Student: What is the starting design, and how does it sit on its target?

Tutor: It is an 85-residue minibinder for a DUF4214 domain-containing protein from Aurantimonas endophytica, and the model cannot place it reliably. All structures and outcomes here come from comparing computed predictions, not from measurements.

Student: So these are the chains.

Target: MALTTHDVIGYYSLILGEKPEPMEVAYYLQMFEDVWSLRQRLEFIANCRASSALSARTHQAAPAENHATASIKN

Starting binder: SEEEEEELEGFSELELRFYRFAKIAVRRFIRNGVKDPEFWERVLSMVMKDFRQANPEAFEGLSDEEFERRFRRIFDLVVREVLND

Co-folded model of the target and the binder:
């Protein structure tokens, strides 16, 4: 099945948690031809965001309840 | 193609990774008929955003302005190469 505008908006919003801008929709429609490859890229980006956020929190003394309490074991 | 290799030898690994990624993107946009110069500024913006999201640790501590200046030259090279193909 061909990738549609609704597919891009839907998966971008679902996976990244934010609304894509019109140019972002056009970009992903050009870069990907199916839902599978689109999802893989968006999930990869989401994972990269999560790793980056964890790194930043380490610099700012993350709360002890988080999964990353490694600051205690430095 | 020795000249291309000499230019690429001056690139860092991050710059080379961007070059390859940008080439894929530009080829796809040109294949789909996109040739408007003002549109390339928007394409560059989106390619940069995607690339930064996929390589966040490589961009730690660098300003958007520095990235745009460094990678704009590479992007412009890619567009010219693909359009002249």
């Amino acid at each position: 099945m061909a990738l549609t505008t609704h597919d891009v908006i839907g998966y971008y919003s679902l996976i990244l948690g934010e609304k894509p801008e019109p140019m972002e929709v056009a970009y992903y429609l050009q870069m990907f031809e199916d839902v599978w490859s689109l999802r893989q890229r968006l999930e990869f980006i989401a994972n990269c965001r999560a790793s980056s956020a964890l790194s930043a929190r380490t610099h700012q003394a993350a709360p002890a309840e988080n999964h990353a309490t490694a600051s205690i074991k430095n | 193609s020795e000249e291309e290799e000499e230019e690429l030898e001056g690139f860092s690994e991050l710059e080379l990774r961007f070059y390859r990624f940008a080439k894929i993107a530009v080829r796809r946009f040109i294949r789909n008929g996109v040739k408007d110069p003002e549109f390339w500024e928007r394409v560059l913006s989106m390619v940069m955003k995607d690339f930064r999201q996929a390589n966040p640790e490589a961009f730690e501590g660098l300003s958007d302005e520095e990235f745009e200046r460094r990678f704009r030259r590479i992007f412009d090279l890619v567009v010219r190469e693909v359009l002249n193909d």

What do the binder substitutions Q53R, P56F and E60D do?

Tutor: The mutant scores about level with the start, which remains the running best. Neither has a dependable pose, so there are no contacts to compare.

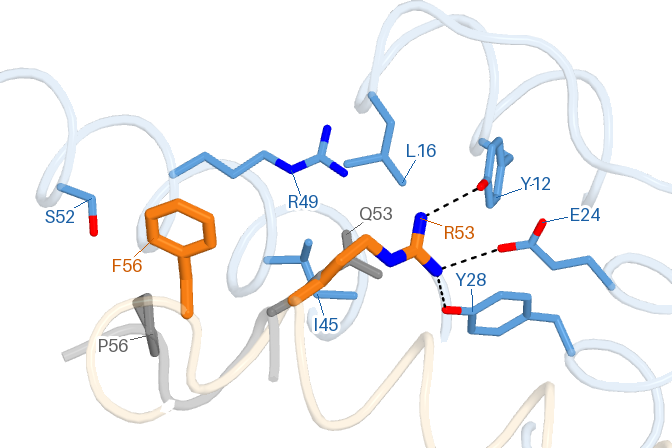
Q53R and P56F near target Tyr28, Ile45 and Arg49, with old side chains gray, new ones orange and target residues blue. In every panel, a dashed line is a polar contact in that particular model; a bond that most other predictions lack is treated as absent in the text.

Student: What about I24T, N32L and A54S?

Tutor: The modelled interface improves, and this becomes the running best. A pose emerges: Leu32, in binder helix 2, rests against target Gln30, while Ser54, in helix 3, hydrogen-bonds to target Arg41 and touches Phe44. Thr24 has no consistent partner. Serine's added hydroxyl may help, but the credit is shared.

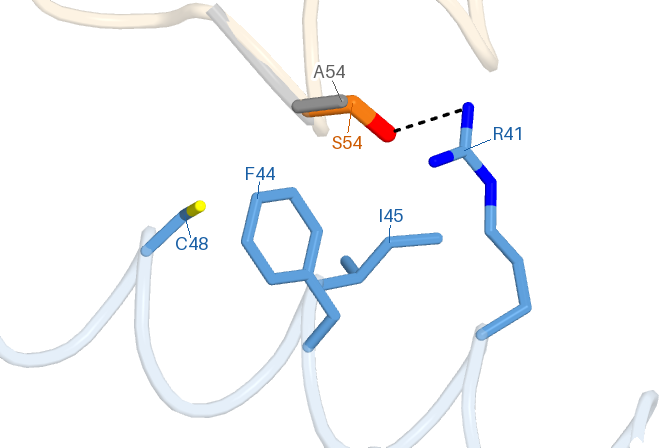
A54S with target Arg41, Phe44, Ile45 and Cys48.

Student: And adding F21Q, V43L and D85Q?

Tutor: They are predicted to strengthen binding, so all three are kept. Binder position 21 trades packing against target Arg41 for a hydrogen bond to Tyr27. The longer Leu43 settles against target Met23, which valine only grazed; Gln85 finds no steady partner. Binder Thr24, Phe29 and Met46 also gain packing, while Arg28 loses contacts, including a salt bridge to target Glu33.

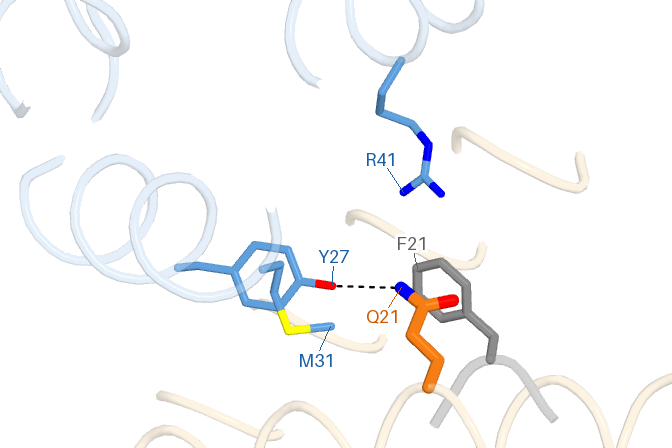
F21Q with target Tyr27, Met31 and Arg41.

Student: How do T24Q, F39V and D50E fare?

Tutor: The mutant scores far below the running best. Binder Gln24 still meets target Met31, but Val39 hardly reaches target Met23, where phenylalanine packed. Binder Glu50 keeps the salt bridge to target Arg41 but loses aspartate's hydrogen bonds to Tyr27 and Tyr28. Either loss could matter.

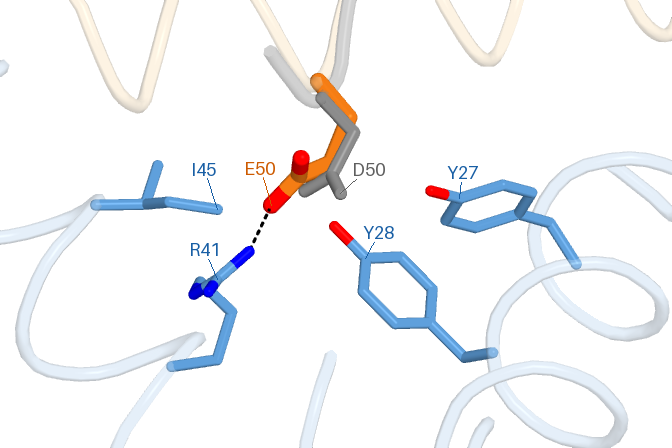
D50E with target Tyr27, Tyr28, Arg41 and Ile45.

Student: What happens with Q21Y, K49Y and D50W?

Tutor: The modelled interface deteriorates sharply, leaving no reliable pose. Binder Gln21 had hydrogen-bonded to target Tyr27, and binder Lys49 and Asp50 had paired with target Glu24 and Arg41. Neutral rings cannot form those salt bridges and may crowd the site.

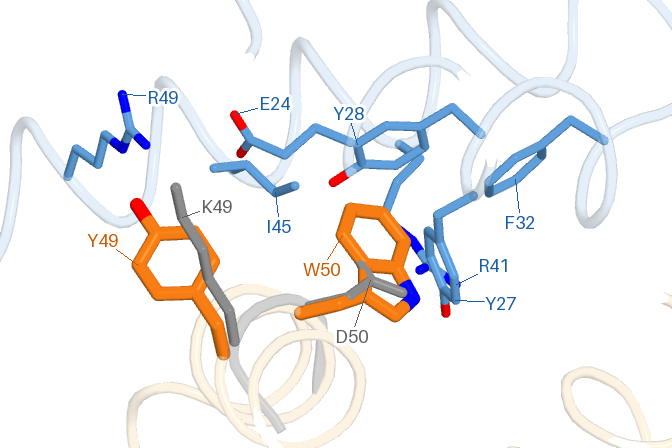
D50W and K49Y laid onto the earlier pose, near target Glu24, Tyr27, Tyr28 and Arg41.

Student: And Q53E alone?

Tutor: The score is essentially unchanged, so glutamine stays. Both side chains lie against target Ile45, and the hydrogen bond to target Arg49 becomes a salt bridge. Perhaps the cost of pulling a charge from water offsets the added attraction.

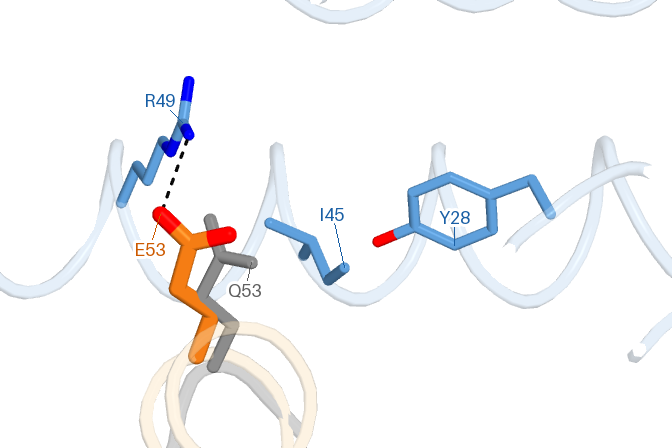
Q53E with target Tyr28, Ile45 and Arg49.

Student: What of A25I, F29Y and V47L?

Tutor: By the model, this mutant is much less likely to bind, and its placement becomes uncertain. Binder Ala25 had touched target Met31; binder Phe29, target Ala26, Tyr27 and Gln30; and binder Val47, target Tyr27. Each replacement is larger, so crowding is plausible.

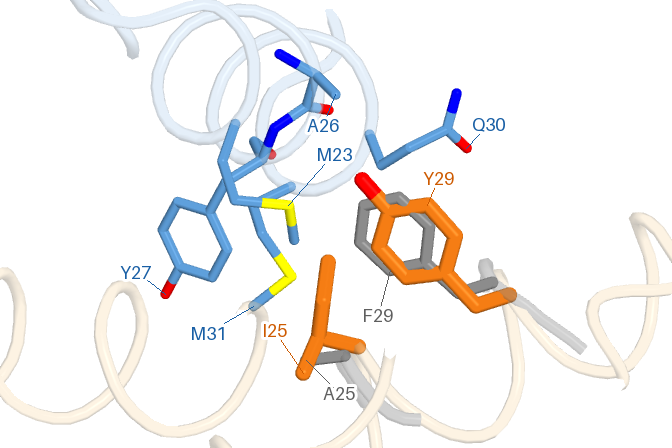
F29Y and A25I laid onto the earlier pose, near target Ala26, Tyr27, Gln30 and Met31.

Student: What does F29Y do by itself?

Tutor: It too scores far below the running best, with no settled pose. The added hydroxyl may lack room or a partner where phenylalanine lay against target Ala26, Tyr27 and Gln30. This substitution could account for the previous result, leaving its two companions unjudged.

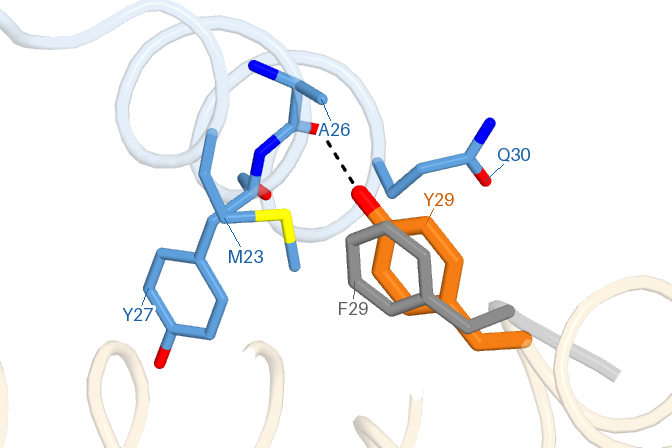
F29Y with target Met23, Ala26, Tyr27 and Gln30.

Student: How about L32R, L43V and V47K?

Tutor: They are predicted to weaken binding greatly, and the model no longer places the binder confidently. The old side chains packed against target Gln30, Met23 and Tyr27, respectively. Two nonpolar contacts become charged and the third shortens, any of which might contribute.

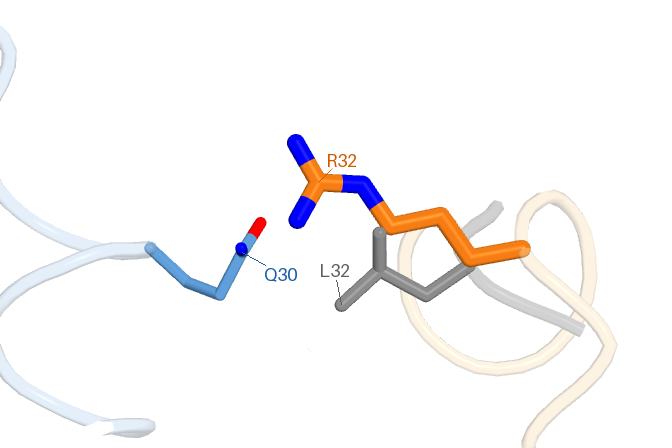
L32R laid onto the earlier pose, beside target Gln30.

Student: And M46R?

Tutor: It is far inferior by the score. Binder Met46, in helix 3, lay against target Glu24, Tyr27 and Tyr28. Arginine touches Met23 and Glu24 but leaves both tyrosines, and binder Asp50 loses its hydrogen bond to target Tyr27. Binder Leu32 and Arg42 also lose packing, suggesting that the long, charged side chain disturbs the wider fit.

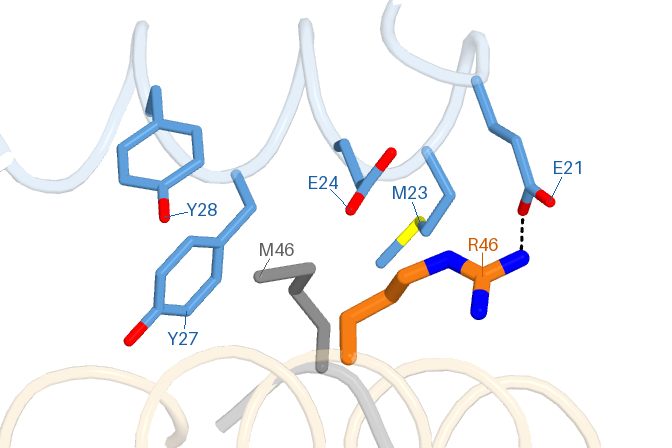
M46R with target Met23, Glu24, Tyr27 and Tyr28.

Student: What about M46A?

Tutor: This mutant scores above the running best and replaces it. Alanine gives up target Tyr28 but keeps Glu24 and Tyr27 and adds Met23, while binder Ala25 now reaches target Tyr27. A small side chain probably lets the helices sit closer.

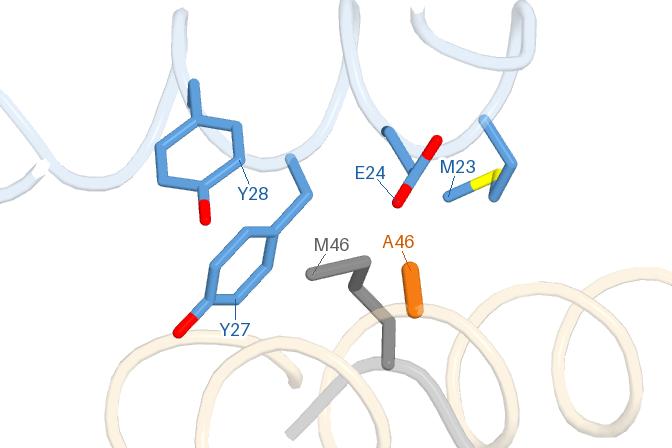
M46A with target Met23, Glu24, Tyr27 and Tyr28.

Student: How does A25K compare?

Tutor: The modelled interface deteriorates severely, with no trustworthy pose. Binder Ala25 tucked its methyl against target Tyr27 and Met31, a spot that seems too tight or too nonpolar for lysine.

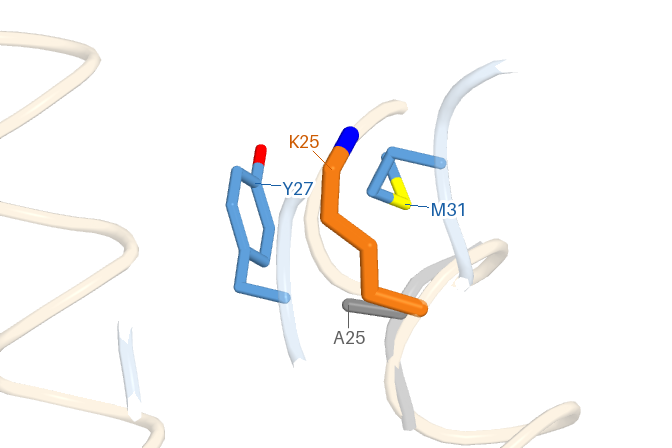
A25K laid onto the earlier pose, beside target Tyr27 and Met31.

Student: And A46I, K49E and Q53H?

Tutor: Together they score far below the running best. Binder Ile46 keeps alanine's partners. Reversing the charge at binder position 49 loses target Tyr12 and Glu24, though it gains a salt bridge to target Arg49. Binder His53 still touches target Ile45 but drops the hydrogen bond to Arg49, and binder Asp50 loses target Tyr28. The charge reversal is a suspect, but it is not isolated.

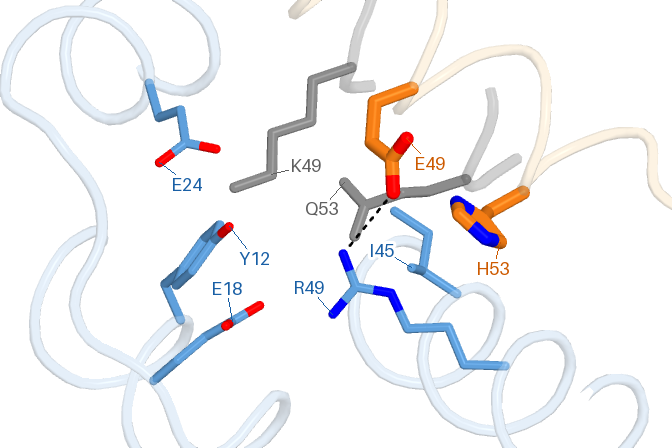
Q53H and K49E with target Tyr12, Glu24, Ile45 and Arg49.

Student: What does L43Y do?

Tutor: The model finds binding far less likely and gives no firm pose. Binder Leu43 packed against target Met23. Since valine scarcely reached that residue and tyrosine is bulkier and more polar, a medium-sized nonpolar side chain appears to suit it.

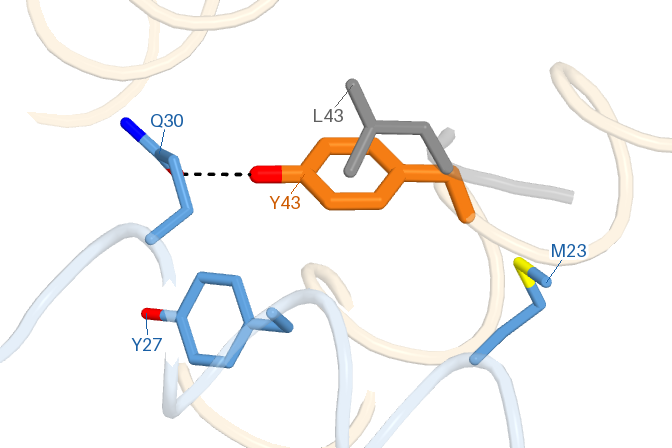
L43Y with target Met23, Tyr27 and Gln30.

Student: And D50G?

Tutor: It is predicted to weaken binding drastically, and the pose becomes unreliable. Binder Asp50 packed against target Tyr27 and Tyr28, hydrogen-bonded to Tyr28 and paired with Arg41. Glycine removes that whole side chain and may also loosen helix 3.

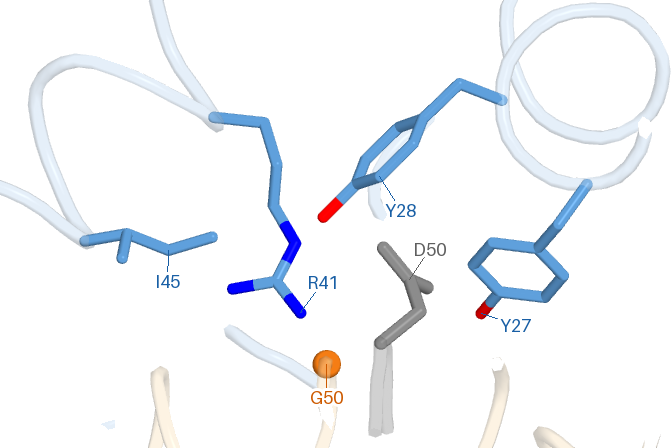
D50G with target Tyr27, Tyr28, Arg41 and Ile45.

Student: What about E7A?

Tutor: It scores about the same, and the running best stands. Neither side chain at this position in binder helix 1 makes lasting contact with the target, consistent with the lack of effect.

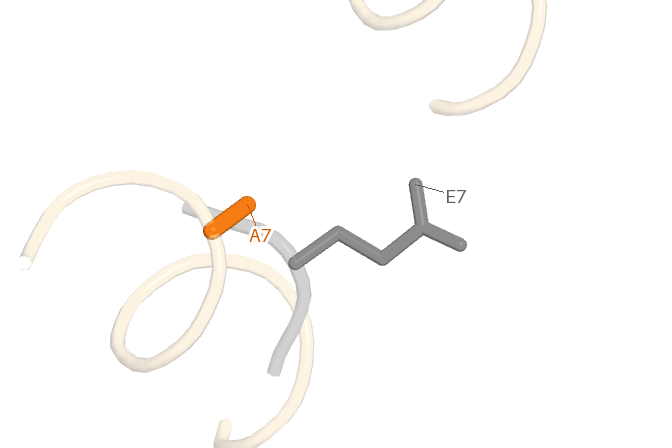
E7A, with no target residue close enough to draw.

Student: And R27E?

Tutor: The mutant is superior by the score and is kept. Neither arginine nor glutamate at this position in binder helix 2 steadily touches the target, although binder Lys49 gains a salt bridge to target Glu18. The effect may be indirect; the contacts don't establish why.

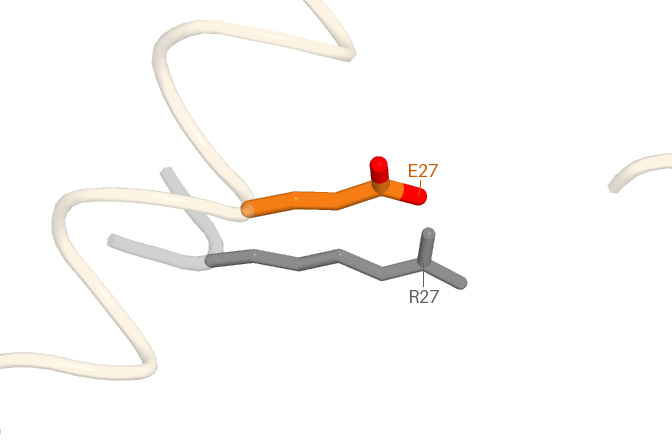
R27E, with no target residue close enough to draw.

Student: Which design is best overall?

Tutor: That one, carrying F21Q, I24T, R27E, N32L, V43L, M46A, A54S and D85Q. It scores far above the start, with a confidently predicted interface.

Final binder: SEEEEEELEGFSELELRFYRQAKTAVERFIRLGVKDPEFWERLLSAVMKDFRQSNPEAFEGLSDEEFERRFRRIFDLVVREVLNQ

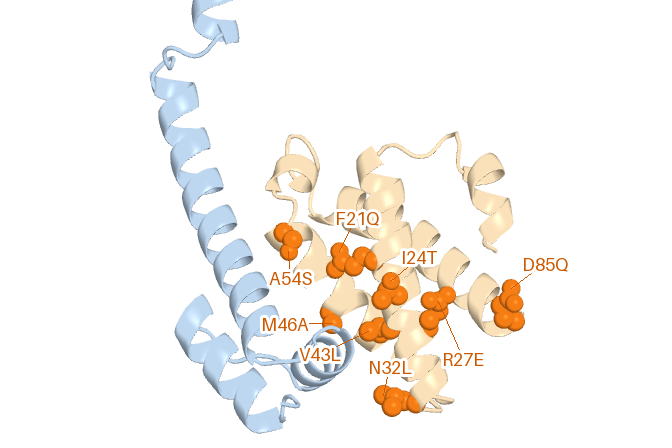
The final complex, with the target pale blue, the binder pale orange and side chains that differ from the start as orange spheres.

Student: So what does this target want from a binder?

Tutor: The predictions favor close, mostly nonpolar packing from binder helices 2 and 3 over target Met23, Ala26, Tyr27, Gln30 and Met31. That means small side chains at binder positions 25 and 46, phenylalanine at 29 and leucine at 43. Binder Leu32, Phe39 and Val47 add packing, though they were only changed in groups.

Beside that patch, the predictions favor matched polar partners. Binder Asp50 has the clearest support, joining target Tyr28 and Arg41. Binder Lys49 meets target Tyr12, Glu18 and Glu24, while binder Gln21 and Ser54 hydrogen-bond to target Tyr27 and Arg41, respectively. Binder position 53 accepts glutamine or glutamate.

They disfavor long, positively charged side chains at binder positions 25 and 46, tyrosine at 29 or 43, and stripping away the side chain of Asp50.